The target was a DUF1033 family protein from Sporosarcina: MYEVIYMKADYEPWWMFEGWEEMVRLRQSFEELEEAIAFANSIMDEMRGCFSKEKTRKEAFTAFWNPGESTYCDGCDDDMQLYHGVFMLHDKKPFCFVKEK

The starting binder was a nanobody, numbered sequentially along its chain: QWQLVESGGGLVQAGGSLRLSCTASGFTKPIKMMGWYRQTAGNEREWVAWIRYGRDANYADSVKGRFTISRDNAKNTVYLQMNSLKPEDTAVYYCAAKWYPPGDGEEIEYWGQGTPVTVSS

Computed backbone of the complex, before any changes:
């Protein structure tokens, strides 16, 4: 089973810090890989229309962001940059579907 | 300028403990992410633990329950308490910091010079 994840957090998705599931905004399951890839690519195309920055890590995780979109961190006494993360899981593990350049 | 300085490495018998520390200097604001990597000969650096300013700590599976990362935010210092050490923990331990320049969101990585830890059987 393949899952496409969109998350919004004050860290890039490739960290997968404990509790990352609480940051998830969309989680869609697919039986077929091709459907999952098509859905993931459609989300990434939308993100490219909205955000000026993009970075991919480990061939699996992509972060999108606009510099200055932030949230206040009480524990930090500072603003934290927000990142929009997209990645895919296969059987609950990160799946490499993006080639890094 | 900026520096990351590690200390606390050394030789210890299996089952023993060590405490590593890393102090960051030359930064004008608290560093948001600090942590530890380790490297054995012939291998790539392996992530050990990260702690984010004002957030919870995170650990690699291989050290959960044995290692504890903590930080002193006022001093930009991070600590790694290593308990129940095994010969497999033998490595050079590197302090790392992630710096995010204002207004960019792109990270810059800083590394210490490393502190060797040897765990004998």
């Amino acid at each position: 089973m393949y899952e496409v994840i969109y998350m919004k957090a004050d860290y890039e998705p490739w960290w997968m810090f404990e509790g990352w599931e609480e940051m998830v905004r969309l989680r869609q399951s697919f039986e077929e890989l091709e459907e999952a890839i098509a859905f993931a690519n459609s989300i990434m195309d939308e993100m490219r229309g909205c955000f000026s920055k993009e970075k991919t890590r480990k061939e699996a995780f992509t972060a999108f962001w606009n510099p200055g979109e932030s949230t206040y961190c009480d524990g930090c006494d500072d603003d934290m940059q927000l990142y929009h993360g997209v990645f895919m899981l296969h059987d609950k593990k990160p799946f490499c579907f993006v080639k890094e350049k | 300028q900026w520096q990351l300085v590690e200390s606390g490495g050394g030789l210890v018998q299996a089952g023993g403990s060590l405490r590593l520390s890393c102090t960051a200097s030359g930064f004008t604001k608290p560093i948001k992410m600090m942590g530890w990597y380790r490297q054995t000969a012939g291998n790539e650096r392996e992530w050990v633990a990260w702690i984010r300013y004002g957030r919870d700590a995170n650990y690699a599976d291989s050290v959960k329950g044995r290692f504890t990362i903590s930080r002193d935010n006022a001093k930009n210092t991070v600590y790694l308490q290593m308990n129940s050490l095994k010969p497999e923990d033998t490595a050079v331990y590197y302090c790392a910091a992630k710096w995010y320049p204002p207004g960019d969101g792109e990270e810059i990585e800083y590394w210490g010079q490393g502190t060797p830890v040897t765990v004998s059987s």

All structures, and all gains, losses and ties in binding, were computed rather than measured.

## Mutant 1: R52F and Y100N

With R52F and Y100N introduced, predicted affinity fell below that of the starting nanobody, which remained the reference. In CDR2, Arg52 had formed a salt bridge with target Asp10 and rested against target Tyr11 and Phe17. In CDR3, Tyr100 had hydrogen-bonded to target Glu12. The mutant could not be placed reliably, so the loss of these polar contacts was only a plausible cause.

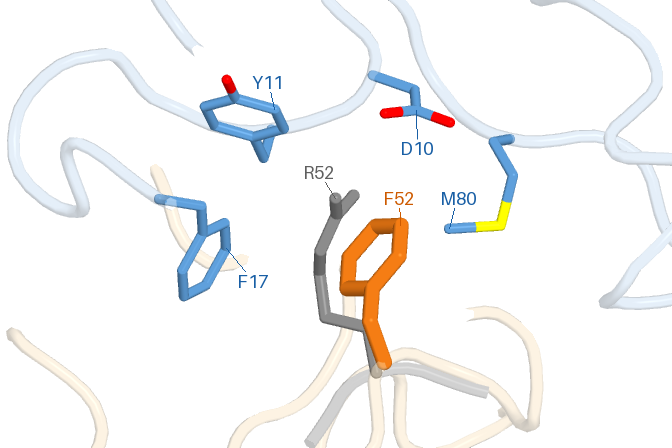
R52F is shown with the old side chain in gray, the new one in orange, and target Asp10, Tyr11, Phe17 and Met80 in blue. Here and below, any dashes link polar atoms that lie close in one sampled model; a bond that most other predictions lack is treated as absent in the text.

## Mutant 2: R55I and E106W

Predicted binding by the R55I/E106W mutant trailed that of the reference. Binder Arg55 had paired with target Asp10, and binder Glu106 with target Lys55. Neither uncharged replacement could form a salt bridge, although the modelled complex was too uncertain to show what they did instead.

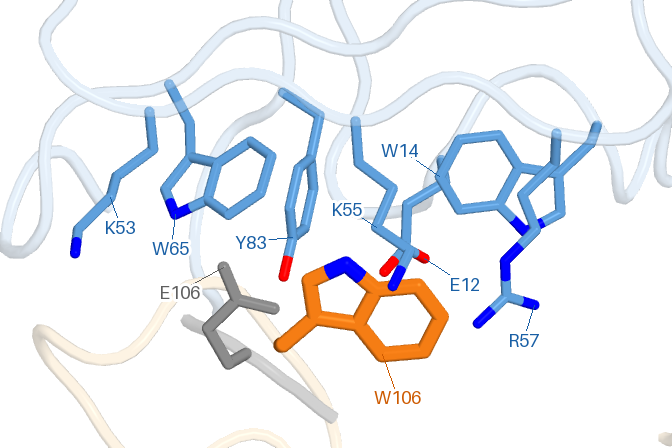
E106W is shown near target Lys53, Lys55 and Trp65.

## Mutant 3: D104T

D104T made little difference to predicted binding and was not kept. The CDR3 residue lost its salt bridge to target Lys53 but retained its backbone hydrogen bond to target Trp65. Binder Glu106 took over the pairing with that lysine, which may have offset the loss.

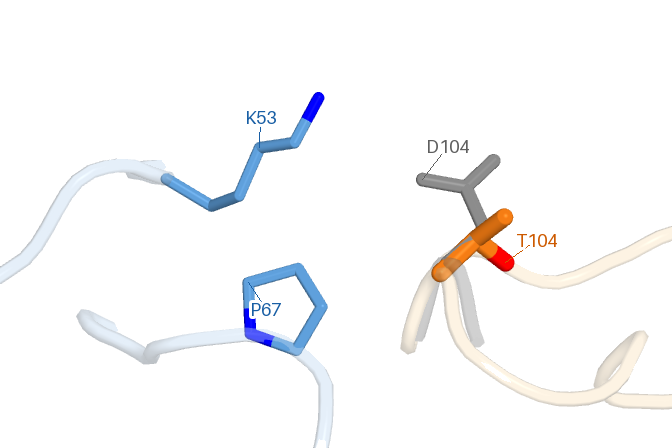
D104T is shown with target Lys53 and Pro67.

## Mutant 4: K32N and R52I

Judged against the reference, the K32N/R52I mutant had a looser predicted hold on the target. In CDR1, Lys32 had formed a salt bridge with target Asp78, as binder Arg52 had with target Asp10. No dependable structure emerged, but removing two positive charges probably suited this acidic surface poorly.

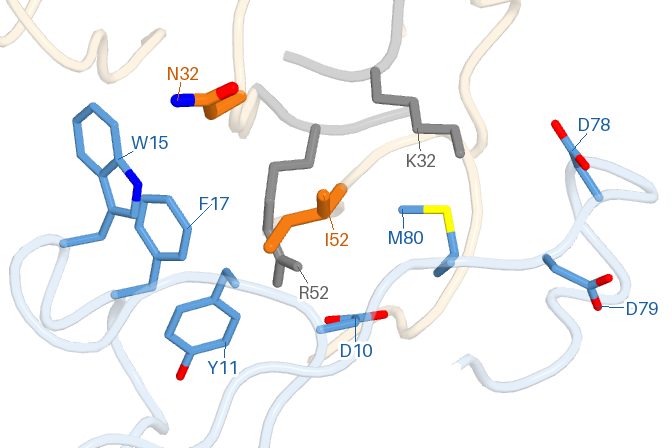
K32N and R52I are shown near target Asp10, Phe17, Asp78 and Met80.

## Mutant 5: K29L and G105M

With K29L and G105M in place, computed affinity dropped. Binder Lys29 had only grazed target Asp78, whereas the backbone of binder Gly105 had hydrogen-bonded to target Tyr83. Glycine permits backbone shapes that other residues resist, so methionine may have distorted CDR3, though there was no trustworthy model to check.

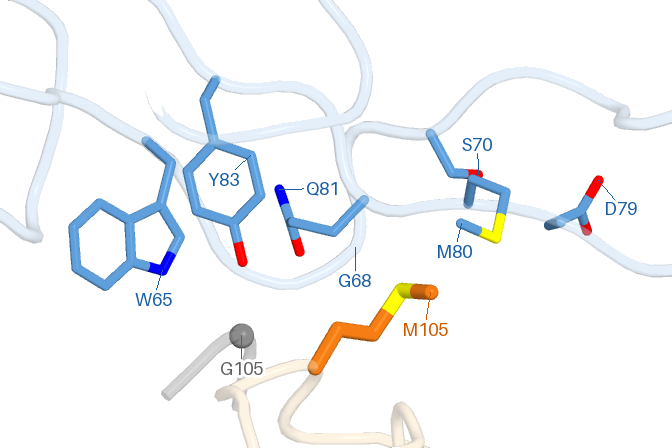
G105M is shown near target Trp65, Gln81 and Tyr83.

## Mutant 6: R55F and N58K

The R55F/N58K mutant fell short of the reference in predicted binding. Phenylalanine could not reproduce the salt bridge from binder Arg55 to target Asp10. A long lysine replaced binder Asn58, which had touched target Phe17 and hydrogen-bonded to the backbone of target Glu18. The new arrangement was uncertain, and neither substitution could be blamed alone.

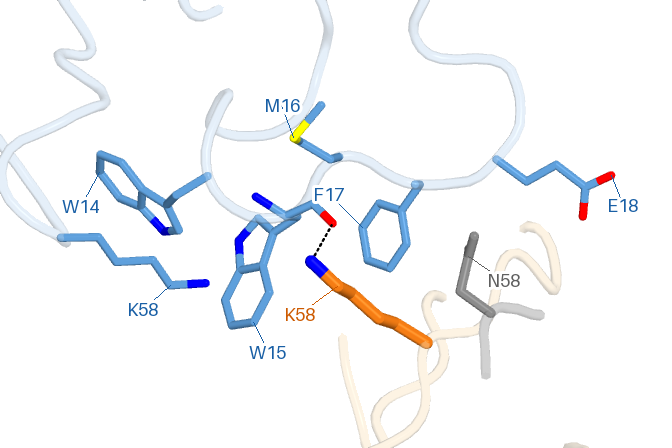
N58K is shown near target Trp15, Met16, Phe17 and Glu18.

## Mutant 7: R52H and A57V

R52H and A57V together made predicted binding stronger, and this mutant became the reference. Binder His52 stayed against target Phe17 and exchanged the salt bridge with target Asp10 for a hydrogen bond to its backbone. Binder Ala57 had scarcely reached target Glu18, but Val57 formed a backbone-to-backbone hydrogen bond with it.

Valine favors an extended backbone, which may have helped align that bond, although the gain belonged to the pair. Elsewhere, binder Arg55 lost its bridge to target Asp10, and binder Asp104 its bond to target Trp65.

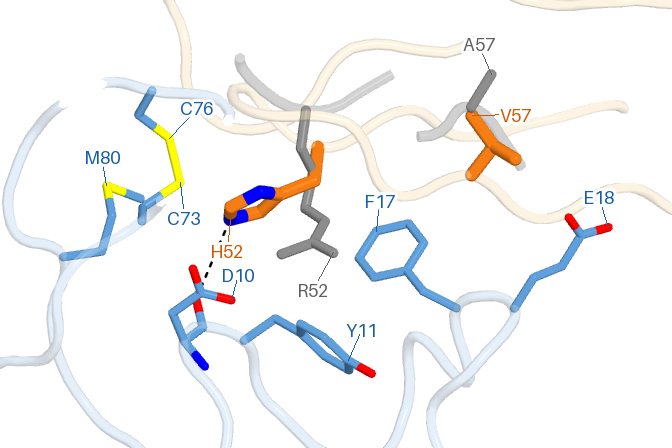
R52H and A57V are shown near target Asp10, Tyr11, Phe17 and Glu18.

## Mutant 8: D104T

Against the new reference, D104T gave a firmer predicted hold and was carried forward. Binder Asp104 had by now only brushed target Lys53, and Thr104 restored the backbone hydrogen bond to target Trp65. Salt bridges also formed from binder Lys29 and Arg55 to target Asp78 and Asp10, respectively. The same substitution had been neutral in mutant 3, perhaps because there it had a salt bridge to lose and no bond to restore.

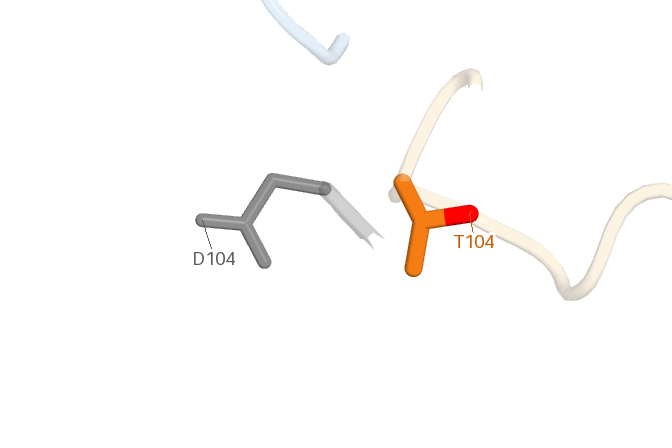
D104T is shown with the old binder laid onto the new pose and no target residue near enough to draw.

## Mutant 9: K29R and Y100R

With K29R and Y100R introduced, predicted affinity fell sharply. Binder Arg29 preserved the salt bridge to target Asp78. Binder Arg100, however, abandoned the tyrosine's contacts with target Glu12 for the backbone of target Asp79, and the nanobody shifted. Position 100 therefore seemed the likelier cause, even though a positive charge near a glutamate might have looked attractive.

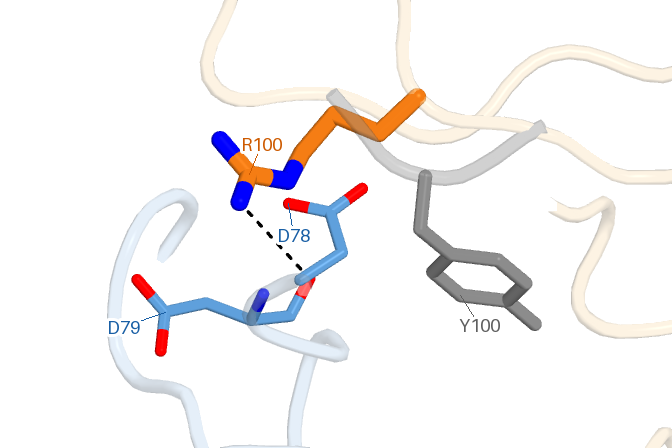
Y100R is shown with target Asp78 and Asp79, the old binder laid onto the new pose.

## Mutant 10: M33I and Y59H

Modelled binding by the M33I/Y59H mutant surpassed that of the reference, and both substitutions were kept. Binder Ile33 lay against target Trp15 and Phe17 as methionine had, while binder position 59 remained at the fringe of target Glu18. The more rigid, branched isoleucine may have fitted the aromatic patch better, but these contacts did not explain the gain. Nearby, binder His52 gained a hydrogen bond to target Asp10, while binder Lys29 lost its salt bridge.

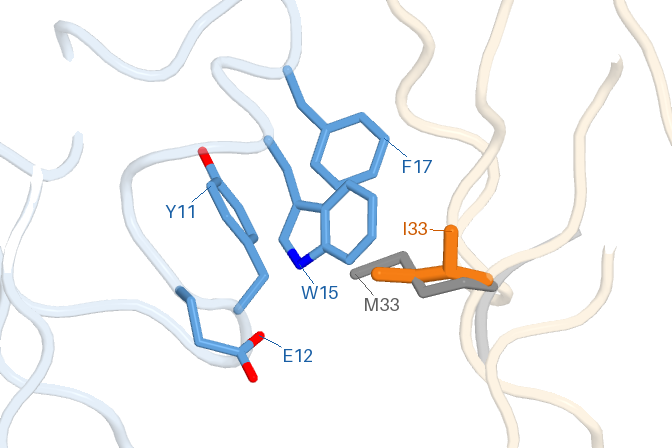
M33I is shown with target Tyr11, Glu12, Trp15 and Phe17.

## Mutant 11: W50V and G105R

W50V and G105R made predicted binding much weaker. Binder Val50 still touched target Trp15 and Phe17, despite being far smaller than tryptophan. Binder Arg105 lost the glycine's backbone bond to target Tyr83 and just reached target Lys55, a like charge. Disruption of CDR3 was a reasonable explanation, though valine may also have contributed.

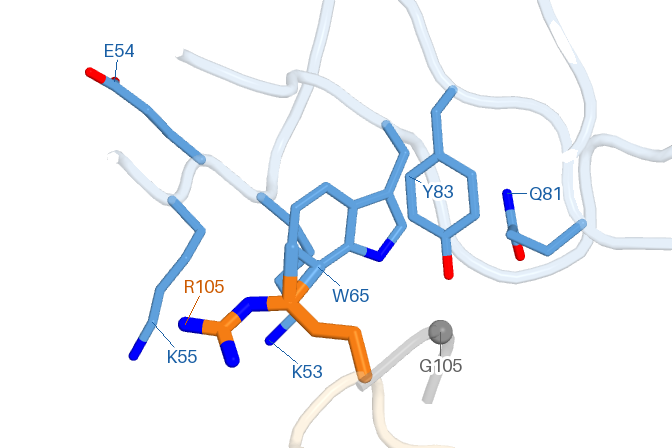
G105R is shown near target Lys55, Trp65 and Tyr83.

## Mutant 12: P30R and W50I

The P30R/W50I mutant was predicted to grip the target more firmly than the reference, and replaced it. Binder Pro30 had made no lasting contact. Arg30 formed a salt bridge with target Asp78, hydrogen-bonded to the backbone of target Asp79 and lay against target Met80. Its length and charge appeared well matched to this acidic stretch, although it was never tested alone. Binder Ile50 maintained contact with target Trp15 and Phe17, so that packing did not require an aromatic ring.

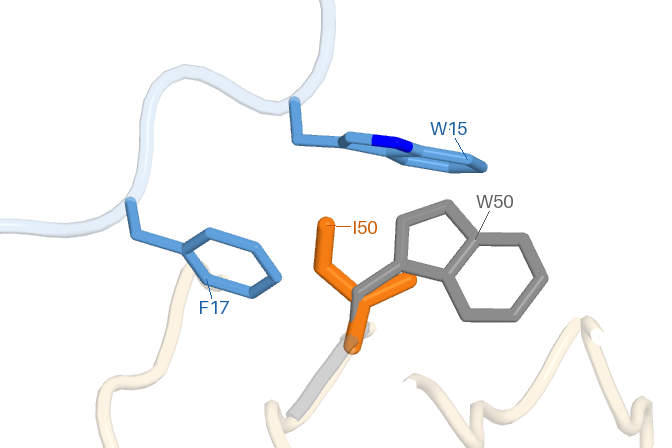
W50I is shown with target Trp15 and Phe17.

## Mutant 13: K32W

With K32W alone, computed affinity fell steeply. Tryptophan still touched target Met80 but lost the lysine's hydrogen bond to the backbone of target Asp10. Binder Arg30 also let go of target Asp79 and Met80, and binder His52 lost its bond to target Asp10. The bulky ring probably disturbed a polar network that had accommodated the slender lysine.

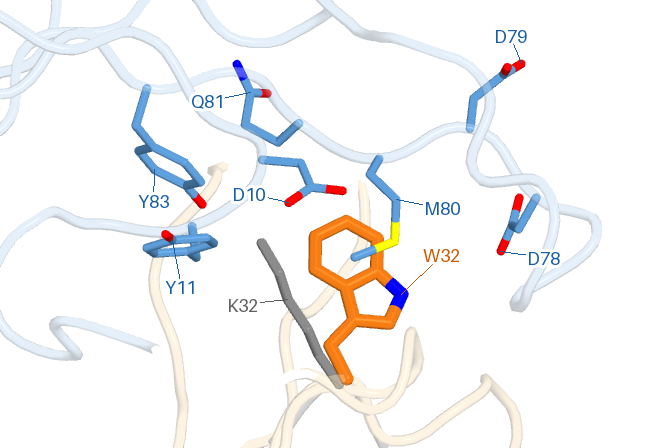
K32W is shown near target Asp10, Asp78, Asp79 and Met80.

## Mutant 14: G103A

Predicted binding by the G103A mutant resembled that of the reference, so glycine stayed. Either residue made only glancing contact with target Pro67, apparently leaving the added methyl group little to do. A new contact between binder Tyr100 and target Tyr83 brought no evident benefit.

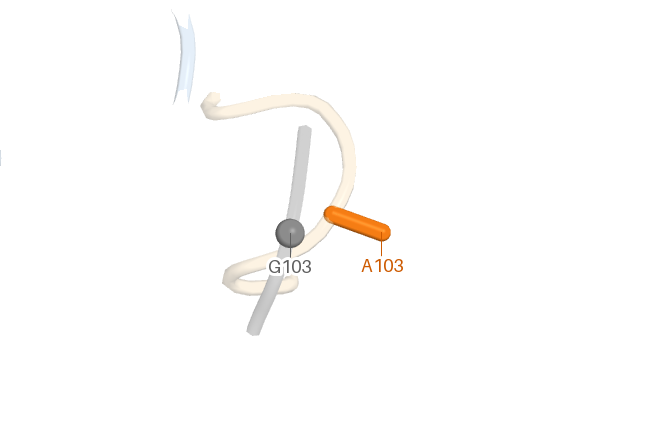
G103A is shown with no target residue near enough to draw.

## Mutant 15: N58T

N58T weakened predicted binding. Binder Asn58 had hydrogen-bonded to the backbones of target Trp15 and Met16, whereas threonine retained only the packing against target Phe17. Its short hydroxyl side chain presumably lacked the reach and geometry of the amide.

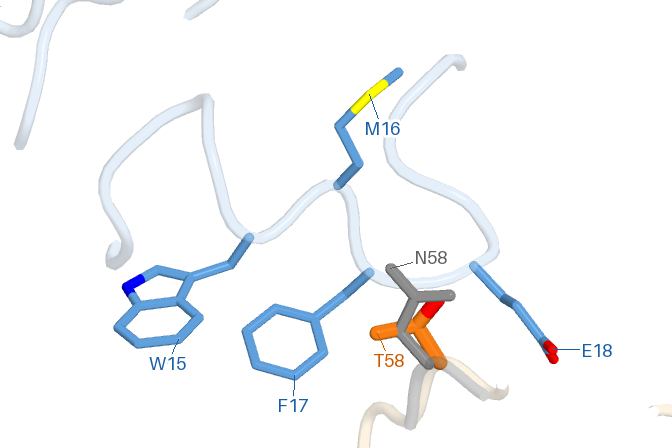
N58T is shown with target Trp15, Met16, Phe17 and Glu18.

## Mutant 16: Y100L and G105Q

Compared with the reference, the Y100L/G105Q mutant had a far looser modelled hold. Binder Tyr100 had hydrogen-bonded to target Glu12 and Trp15, and binder Gly105 to target Tyr83. Neither replacement kept a stable contact, and the nanobody moved, suggesting that CDR3 had lost two anchors at once.

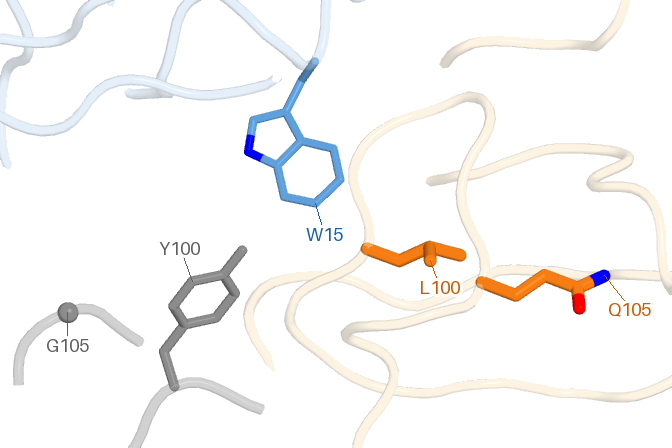
Y100L and G105Q are shown with target Trp15, the old binder laid onto the new pose.

## Mutant 17: H52M and Y100H

With H52M and Y100H introduced, predicted affinity dropped greatly. Binder Met52 preserved the packing against target Tyr11, Phe17 and Met80 but lost the hydrogen bond to target Asp10. Binder His100 still bonded to target Glu12 but no longer to target Trp15, and binder Gly105 lost its bond to target Tyr83. New polar contacts with target Asp77 and Asp78 apparently could not compensate.

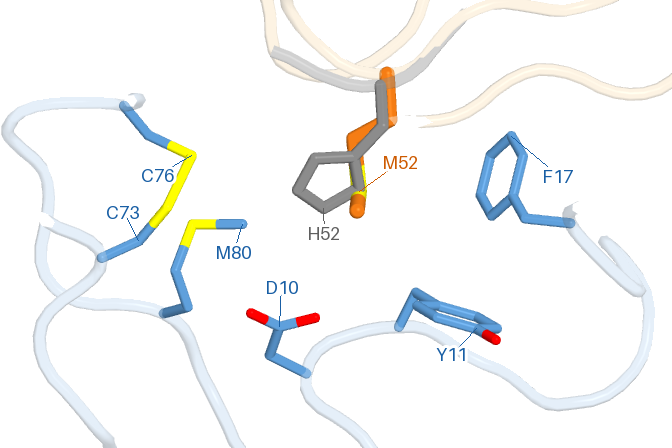
H52M is shown near target Asp10, Tyr11, Phe17 and Met80.

## The final design and the target's preferences

Mutant 12 was the best design overall, with predicted binding far stronger than at the start. It carried P30R, M33I, W50I, R52H, A57V, Y59H and D104T, and its interface was modelled with confidence.

Final sequence: QWQLVESGGGLVQAGGSLRLSCTASGFTKRIKIMGWYRQTAGNEREWVAIIHYGRDVNHADSVKGRFTISRDNAKNTVYLQMNSLKPEDTAVYYCAAKWYPPGTGEEIEYWGQGTPVTVSS

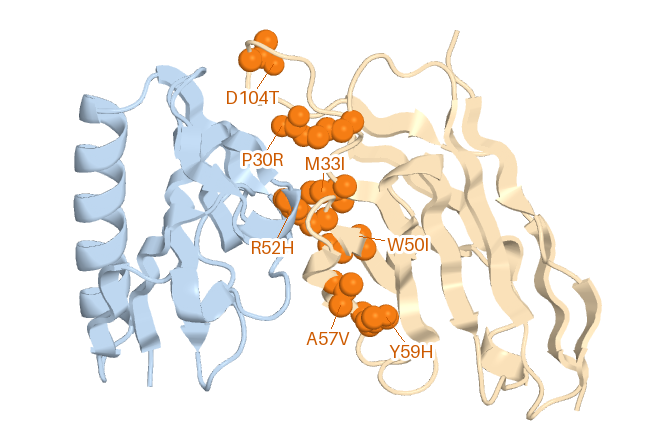
The final complex is shown with the target in pale blue, the binder in pale orange and the substituted side chains as orange spheres.

The predictions favored hydrophobic packing surrounded by specific polar contacts. Isoleucines at binder positions 33 and 50 suited target Trp15 and Phe17. Long, positive side chains suited the acidic surface, with binder Arg30 reaching target Asp78 and binder Lys32 the backbone of target Asp10. In CDR2, the preferred set was His52, which both packed and hydrogen-bonded, with Val57 and Asn58 bonding to the target's backbone. In CDR3, it was Tyr100 against target Glu12 and Trp15, Thr104 and Gly105 offering backbone bonds to target Trp65 and Tyr83, and Glu106 pairing with target Lys53.

The clearest things to avoid in the binder were a bulky ring at 32 and a shorter replacement for the amide at 58, each tested alone. Nonpolar residues at 52 or 55 and every replacement of Tyr100 or Gly105 were also disfavored, although that evidence came only from paired substitutions.